# Designing an antibody Fv against a LysM domain-containing protein

Target, a LysM domain-containing protein from Asteraceae: MTTIEGRTVSLDFTIPVPFCSSVVGVKSGDTCFGIAQKFKMSSEFFDIINPNLNCNKLFIGEWICVDGL

Starting binder: VH: QVQLVQSGAEVKKPGASVKVSCKASGYTGRRPSIHWVRQAPGQGLEWMGETILKVPFSTYNEKFKGKATMTRDTSTSTAYMELSSLRSEDTAVYYCTIVFFGDYDEDYWGQGTLVTVSS VL: DIVMTQTPLSLSVTPGQPASISCRSSQSLLYSDGDNFLEWYLQKPGQSPKLLIYKASNRASGVPDRFSGSGSGTGFTLKISRVEAEDVGVYYCFQWYGSDNTFGGGTKLEIK

The predicted pose of the binder on its target:
Amino acid sequence: MTTIEGRTVSLDFTIPVPFCSSVVGVKSGDTCFGIAQKFKMSSEFFDIINPNLNCNKLFIGEWICVDGL
Amino acid sequence: QVQLVQSGAEVKKPGASVKVSCKASGYTGRRPSIHWVRQAPGQGLEWMGETILKVPFSTYNEKFKGKATMTRDTSTSTAYMELSSLRSEDTAVYYCTIVFFGDYDEDYWGQGTLVTVSS
Amino acid sequence: DIVMTQTPLSLSVTPGQPASISCRSSQSLLYSDGDNFLEWYLQKPGQSPKLLIYKASNRASGVPDRFSGSGSGTGFTLKISRVEAEDVGVYYCFQWYGSDNTFGGGTKLEIK
């Protein structure tokens, strides 16, 4: 069990914790699928390295991981 | 000095399986994806799918779902593609190529593996 | 899925003369950032494919400047300003806009 900022969270050791080694900012007209394809990345892997991303509510300048884990 | 070395040619009978390997080297510090491309004799290129070397993720061209299984061994930097229930139309050269996320201006290919399916 | 249609199927060119190869896609390959997700490859006889052009118009590393790509959306052209003997092979366009990436059918270039 791990505590972060006064809240208790549980980390399951069988689930990899993502690391991001490269980010880009969302630009006008971007979609998650489009960014993934632009970087030649499968949608499944894109989701793994962006676990908290809401693809329905992208905002300009939002950081998207495009290489990681 | 990225290099991809594929396993040797295979001759198989209909109904058998084959597993082609693609060993990658020289890609220090990057997260490569290995893509598989086939070329039947006298025919063009077909993209089959991909697997990421560092994590167990594969994405298949819909055409090859159920025929191909793409895996990897991270410790040896080797990607594998297994073809099941082989038929004569699976006779082809199978290439691997390495893709680095966000890289566009260079490519690296294996030498190709001829798989021949005949009675 | 996205169908890539190449013309011609083959061409024979006298050395030193230009060549032009067309590729059409069944839907636009233009992304919102202005890039076309379209590549050109050359497969020389007995060899693996090799990248020539990325994002429709950019030469890959080490590609001679006699090769140029143009076009946007659904229509693309590869030009060789002066064909040389080493240019013999089959040229493929390739799209990575859709989830199932696809090659064109190929255009064979021969020297006559």
């Amino acid at each position: 069990m791990t505590t972060i900022e006064g809240r208790t969270v549980s980390l399951d050791f069988t689930i990899p914790v993502p690391f991001c080694s490269s980010v880009v900012g969302v630009k006008s007209g971007d979609t998650c699928f489009g960014i993934a394809q632009k970087f030649k990345m499968s949608s499944e892997f894109f989701d793994i390295i962006n676990p908290n991303l809401n693809c329905n509510k992208l905002f300009i300048g939002e950081w998207i991981c495009v290489d990681g884990l | 000095q990225v290099q991809l070395v594929q396993s040797g040619a295979e001759v198989k009978k209909p109904g058998a399986s084959v597993k082609v390997s693609c060993k990658a080297s020289g890609y220090t510090g990057r997260r490569p994806s290995i893509h598989w491309v086939r070329q039947a004799p006298g025919q063009g290129l077909e993209w089959m799918g991909e697997t990421i070397l560092k994590v167990p993720f594969s994405t298949y061209n819909e055409k090859f779902k159920g025929k191909a299984t793409m895996t990897r061994d991270t410790s040896t930097s080797t990607a594998y593609m297994e073809l099941s229930s082989l038929r004569s139309e699976d006779t082809a050269v199978y290439y691997c190529t390495i893709v680095f996320f966000g890289d566009y201006d260079e490519d690296y290919w294996g030498q190709g593996t001829l798989v021949t399916v005949s009675s | 899925d996205i169908v890539m249609t190449q013309t011609p199927l083959s061409l024979s060119v006298t050395p030193g003369q230009p060549a032009s190869i067309s590729c059409r896609s069944s839907q636009s390959l233009l992304y919102s950032d202005g890039d076309n997700f379209l590549e050109w490859y050359l497969q020389k006889p007995g060899q693996s494919p090799k990248l020539l052009i990325y994002k429709a118009s950019n030469r890959a590393s080490g590609v001679p400047d006699r090769f140029s790509g143009s076009g946007s959306g659904t229509g693309f052209t590869l030009k060789i300003s002066r064909v040389e003997a080493e240019d013999v092979g089959v040229y493929y366009c390739f799209q990575w806009y859709g989830s199932d990436n696809t090659f064109g059918g190929g255009t064979k270039l021969e020297i006559k």

Numbering is sequential along each chain. Residues marked heavy or light are the binder's; all others are the target's. The structures and binding changes all come from a computational model assessing predicted interfaces, not from measurement.

The site spans a helix carrying Q37, K38 and F39, the loops around D30 and K40, a helix carrying F45 and I48, and the tail from D67 to L69.

## Round 1

Problem: Light Y31 hydrogen-bonds to D30 and the T31 backbone and rests on G34. Does light Y31->D improve binding, or is it a liability?

Solution: It's a large predicted liability, leaving no reliable pose. Aspartate probably falls short of those partners and repels D30.

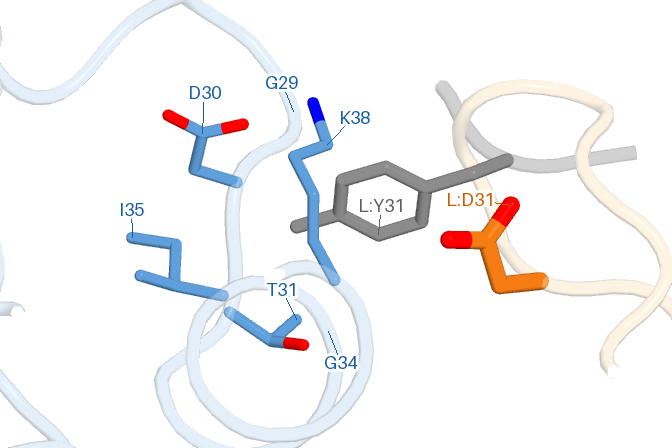
Light Y31->D near D30, T31 and G34, with the old side chain gray, the new one orange and target residues blue. Each close-up shows one of several predicted models, with close polar atoms joined by dashes; the text goes by what most predictions agree on, which may be fewer bonds.

## Round 2

Problem: Heavy V55 touches F45 and L69; heavy G102 hydrogen-bonds to F39, backbone to backbone. Will heavy V55->T with heavy G102->P let the binder engage more strongly?

Solution: No, less strongly, the model predicts. Threonine keeps only F45. Proline lacks a backbone NH and loses the F39 bond, though either change could be responsible.

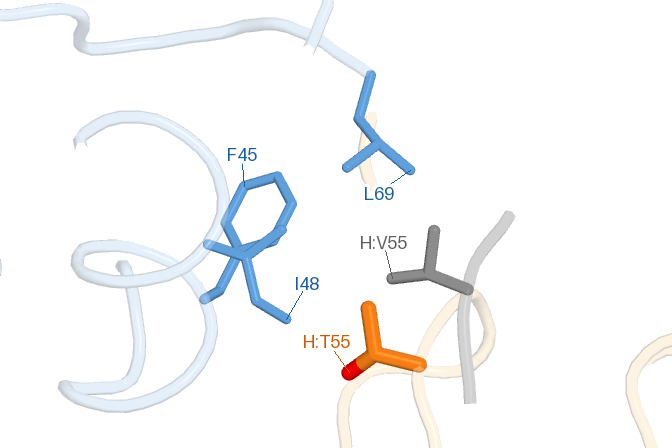
Heavy V55->T near F45, I48 and L69.

## Round 3

Problem: Light F37 lies against Q37 and K38. Is the light F37->Y variant a stronger binder than the best design so far?

Solution: No, it is predicted to be far weaker, with no dependable pose. The added hydroxyl may not fit against the helix.

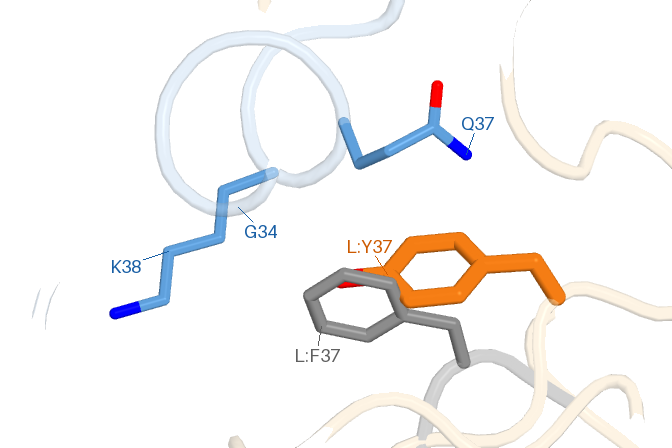
Light F37->Y near G34, Q37 and K38.

## Round 4

Problem: Heavy V55 touches F45 and L69, and heavy D103 grazes K40. Light F37 and light W96 cover Q37 and K38, the latter also reaching K40. What happens with heavy V55->I, heavy D103->S, light F37->K and light W96->Q?

Solution: Predicted binding drops sharply, and no pose is convincing. Losing both rings and adding positive charge near K38 are plausible causes, neither isolated.

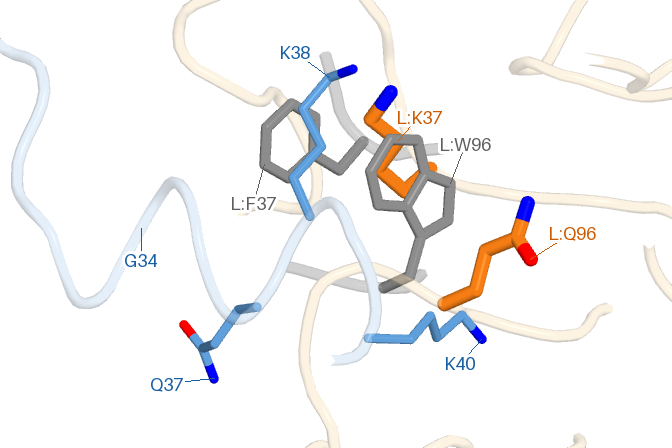
Light W96->Q and light F37->K near Q37, K38 and K40.

## Round 5

Problem: Light Y31 hydrogen-bonds to D30 and T31. Does light Y31->L leave binding unchanged?

Solution: No, modelled binding falls steeply. Leucine touches F33, G34 and K38 but forms neither bond. Together with aspartate, this suggests the position needs tyrosine's reach and hydroxyl.

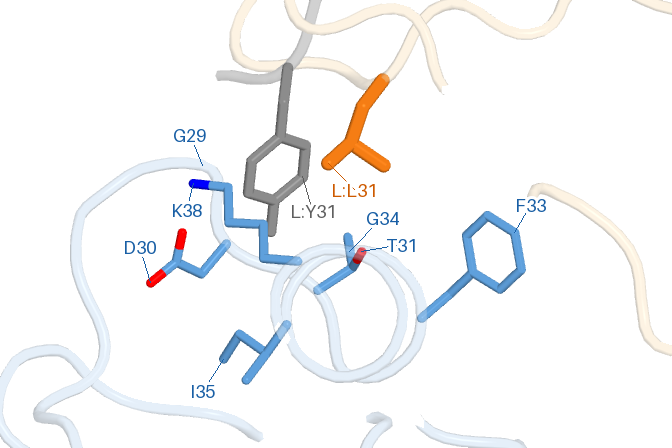
Light Y31->L near D30, T31, F33, G34 and K38.

## Round 6

Problem: Heavy Y104 bonds to the K38 backbone and leans on K40; the light G98 backbone bonds to Q37. How does heavy Y104->N with light G98->F fare?

Solution: It fares worse in the prediction. Both bonds vanish, and the new residues merely brush K40 and F33, respectively. Either loss could matter.

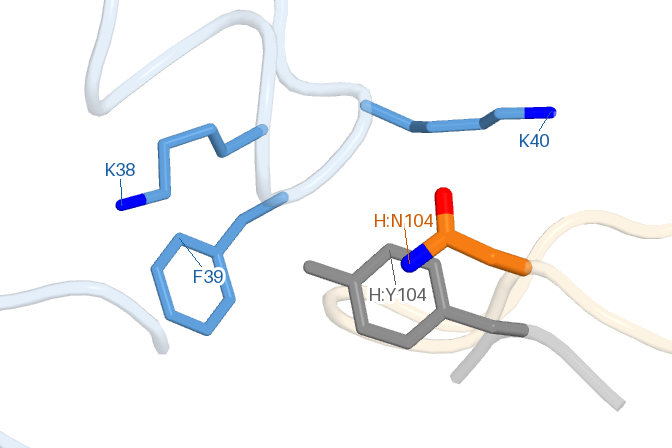
Heavy Y104->N near K38, F39 and K40.

## Round 7

Problem: Light D33 forms a salt bridge with K38. Does light D33->E improve binding, or is it a liability?

Solution: It's a severe predicted liability, without a trustworthy pose. The charge is unchanged, so the extra length probably misplaces it.

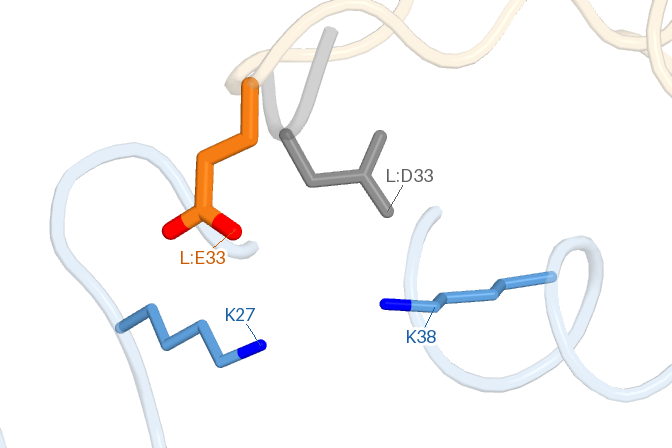
Light D33->E near K27 and K38, overlaid on the earlier design's pose.

## Round 8

Problem: Heavy R31 contacts G68 and L69, bonding to their backbones; heavy D103 grazes K40. Will heavy R31->N with heavy D103->S let the binder engage more strongly?

Solution: Yes, more strongly by prediction, and both changes carry forward. Asparagine bonds to D67 and the G68 backbone, heavy F101 gains D67, and serine still just skims K40. A compact amide may suit the tail, though neither change is tested alone.

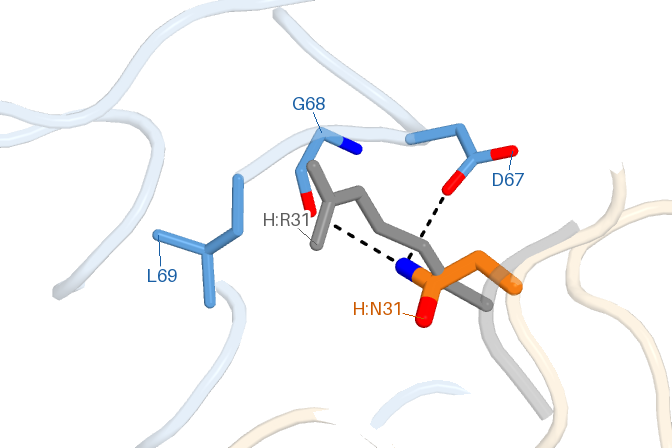
Heavy R31->N near D67, G68 and L69.

## Round 9

Problem: Heavy V55 now rests on L69. Is the heavy V55->I variant a stronger binder than the best design so far?

Solution: No, it is predicted to be equivalent, so valine stays. Isoleucine also reaches F45, apparently to little effect.

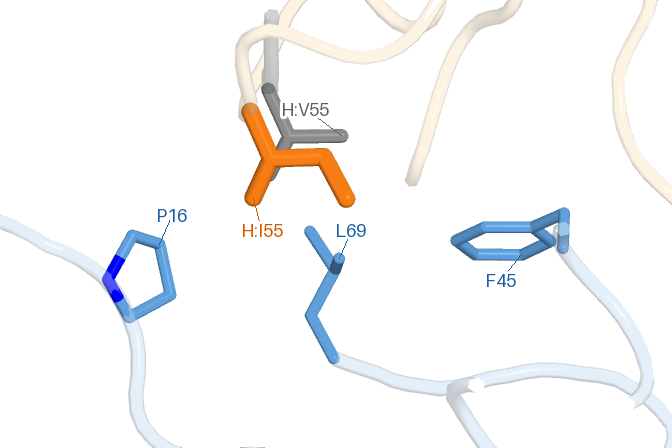
Heavy V55->I near P16, F45 and L69.

## Round 10

Problem: Heavy I52 sits against F45, and light D33 pairs with K38. What happens with heavy I52->N and light D33->S?

Solution: Predicted binding decreases greatly, and no clear pose emerges. Giving up a hydrophobic contact, a salt bridge or both could explain it.

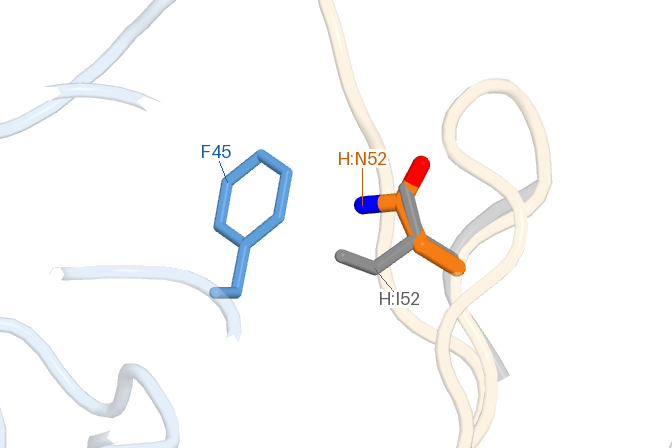
Heavy I52->N near F45, overlaid on the earlier design's pose.

## Round 11

Problem: Heavy N31 bonds to D67 and G68, heavy E50 grazes S42, heavy F57 covers E44, F45 and I48, and light D33 pairs with K38. Do heavy N31->H, heavy E50->D, heavy F57->M and light D33->K leave binding unchanged?

Solution: No, computed binding plunges, and the pose is uncertain. Lysine facing K38 probably repels it, but the other changes may contribute.

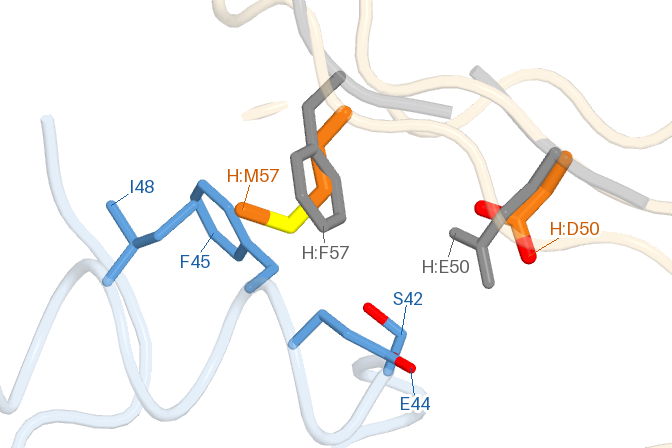
Heavy F57->M and heavy E50->D near S42, E44, F45 and I48, overlaid on the earlier design's pose.

## Round 12

Problem: Light W96 lies against Q37, K38 and K40, its backbone bonded to Q37. How does light W96->Y fare?

Solution: It fares better in the model and is kept. Tyrosine gives up K38 but retains the rest, while light Y31 settles against D30. The smaller ring may fit more comfortably, though the contacts don't establish why.

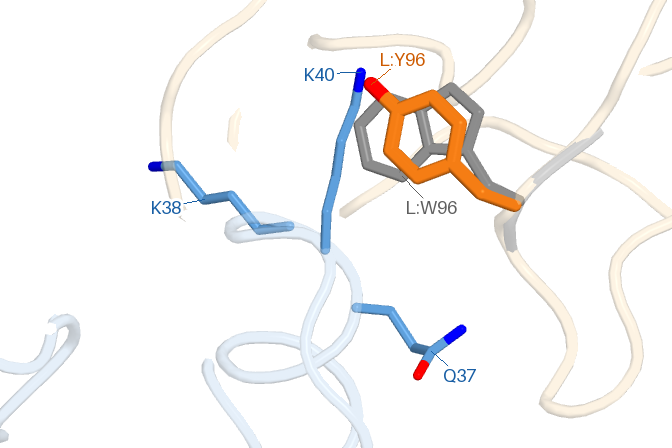
Light W96->Y near Q37, K38 and K40.

## Round 13

Problem: Heavy P32 has no lasting contact, and heavy V55 now only brushes F45 and L69. Heavy F101 touches K40, M41, F45 and D67; heavy Y104 holds K38 and K40. Do heavy P32->A, V55->F, F101->V and Y104->W improve binding, or are they a liability?

Solution: They improve predicted binding, and all carry forward. Phenylalanine covers F45, I48 and L69, tryptophan adds F39, valine gives up only K40, and alanine stays clear. Heavy T59 trades its S42 bond for E44. Broader hydrophobic coverage probably helps, but the credit cannot be divided.

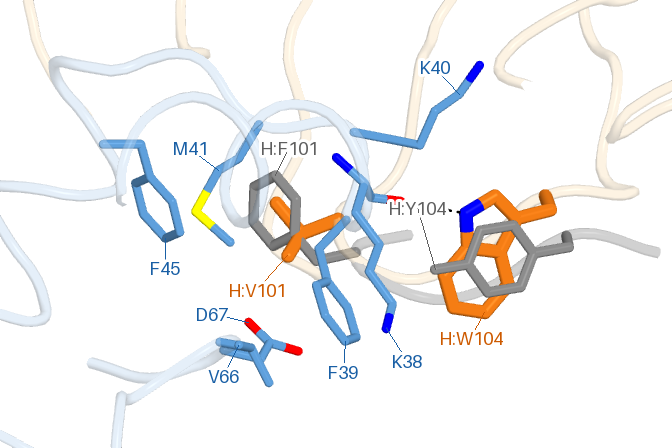
Heavy F101->V and heavy Y104->W near K38, F39, K40, M41, F45 and D67.

## Round 14

Problem: Heavy N31 touches F45 and bonds to D67 and G68. Heavy V99 meets K40, heavy S103 grazes it, and light F37 covers Q37 and K38. Will heavy N31->F, heavy V99->Y, heavy S103->T and light F37->I let the binder engage more strongly?

Solution: No, far less strongly in the model. The K40 contacts persist, but phenylalanine touches F45, G68 and L69 without hydrogen bonds, and isoleucine misses Q37. Those losses are likely contributors.

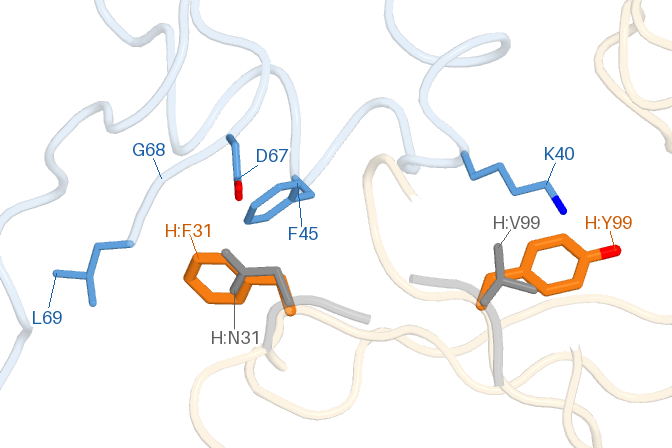
Heavy N31->F and heavy V99->Y near K40, F45, D67, G68 and L69.

## Round 15

Problem: Heavy V101 touches M41, F45 and D67; light E39 forms a salt bridge with K40. Is the variant with heavy V101->M and light E39->D a stronger binder than the best design so far?

Solution: No, it is predicted to be weaker. Methionine loses D67, while the shorter acid keeps the bridge, perhaps with poorer geometry. Either could account for the decline.

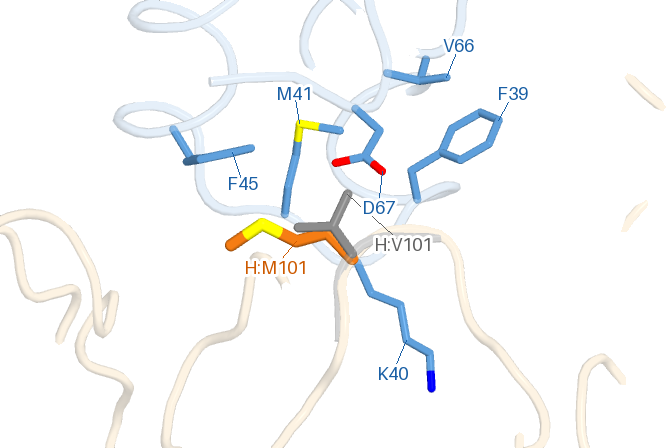
Heavy V101->M near M41, F45 and D67.

## Round 16

Problem: Heavy V101 meets M41, F45 and D67, and light F37 meets Q37 and K38. What happens with heavy V101->A and light F37->S?

Solution: Predicted binding decreases sharply. Alanine keeps only F45, serine hardly reaches K38, and light Y31 loses its bonds to D30 and T31. The smaller side chains probably leave gaps.

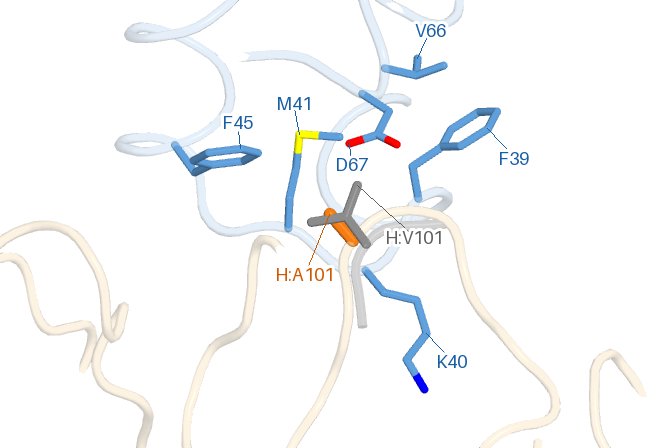
Heavy V101->A near M41, F45 and D67.

## What this target wants

The best design comes from round 13, with a confidently modelled interface and far better predicted binding than the start. It carries heavy R31->N, P32->A, V55->F, F101->V, D103->S and Y104->W, plus light W96->Y.

Final binder: VH: QVQLVQSGAEVKKPGASVKVSCKASGYTGRNASIHWVRQAPGQGLEWMGETILKFPFSTYNEKFKGKATMTRDTSTSTAYMELSSLRSEDTAVYYCTIVFVGSWDEDYWGQGTLVTVSS VL: DIVMTQTPLSLSVTPGQPASISCRSSQSLLYSDGDNFLEWYLQKPGQSPKLLIYKASNRASGVPDRFSGSGSGTGFTLKISRVEAEDVGVYYCFQYYGSDNTFGGGTKLEIK

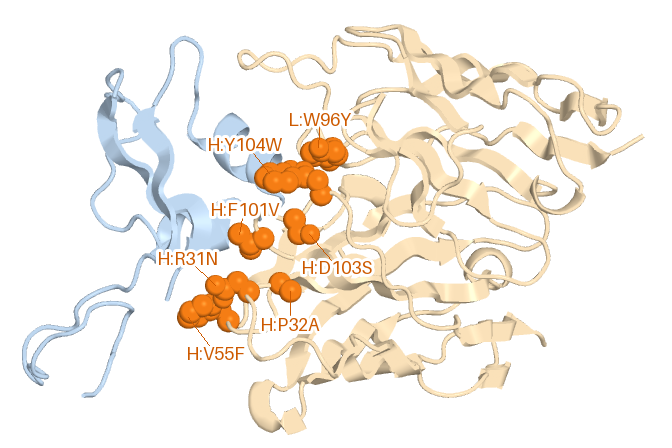
The final complex, with the target pale blue, the binder pale orange and the changed side chains as orange spheres.

On the light chain, the predictions favor tyrosine at 31 for D30 and T31, aspartate at 33 for K38, phenylalanine at 37 against the helix, and tyrosine at 96 between Q37 and K40. Light E39 pairs with K40, and light G98 bonds to Q37.

On the heavy chain, they favor hydrophobic side chains at 52, 55, 57 and 101 around F45, asparagine at 31 for D67 and G68, glycine at 102 for the F39 backbone, and a large aromatic at 104 beside K40. These preferences rest mostly on grouped changes and are less certain.

The predictions argue against replacing light Y31, D33 or F37, since even adding a methylene at 33 or a hydroxyl at 37 is costly. More tentatively, they discourage positive charge near K38 and changes that sacrifice backbone hydrogen bonds.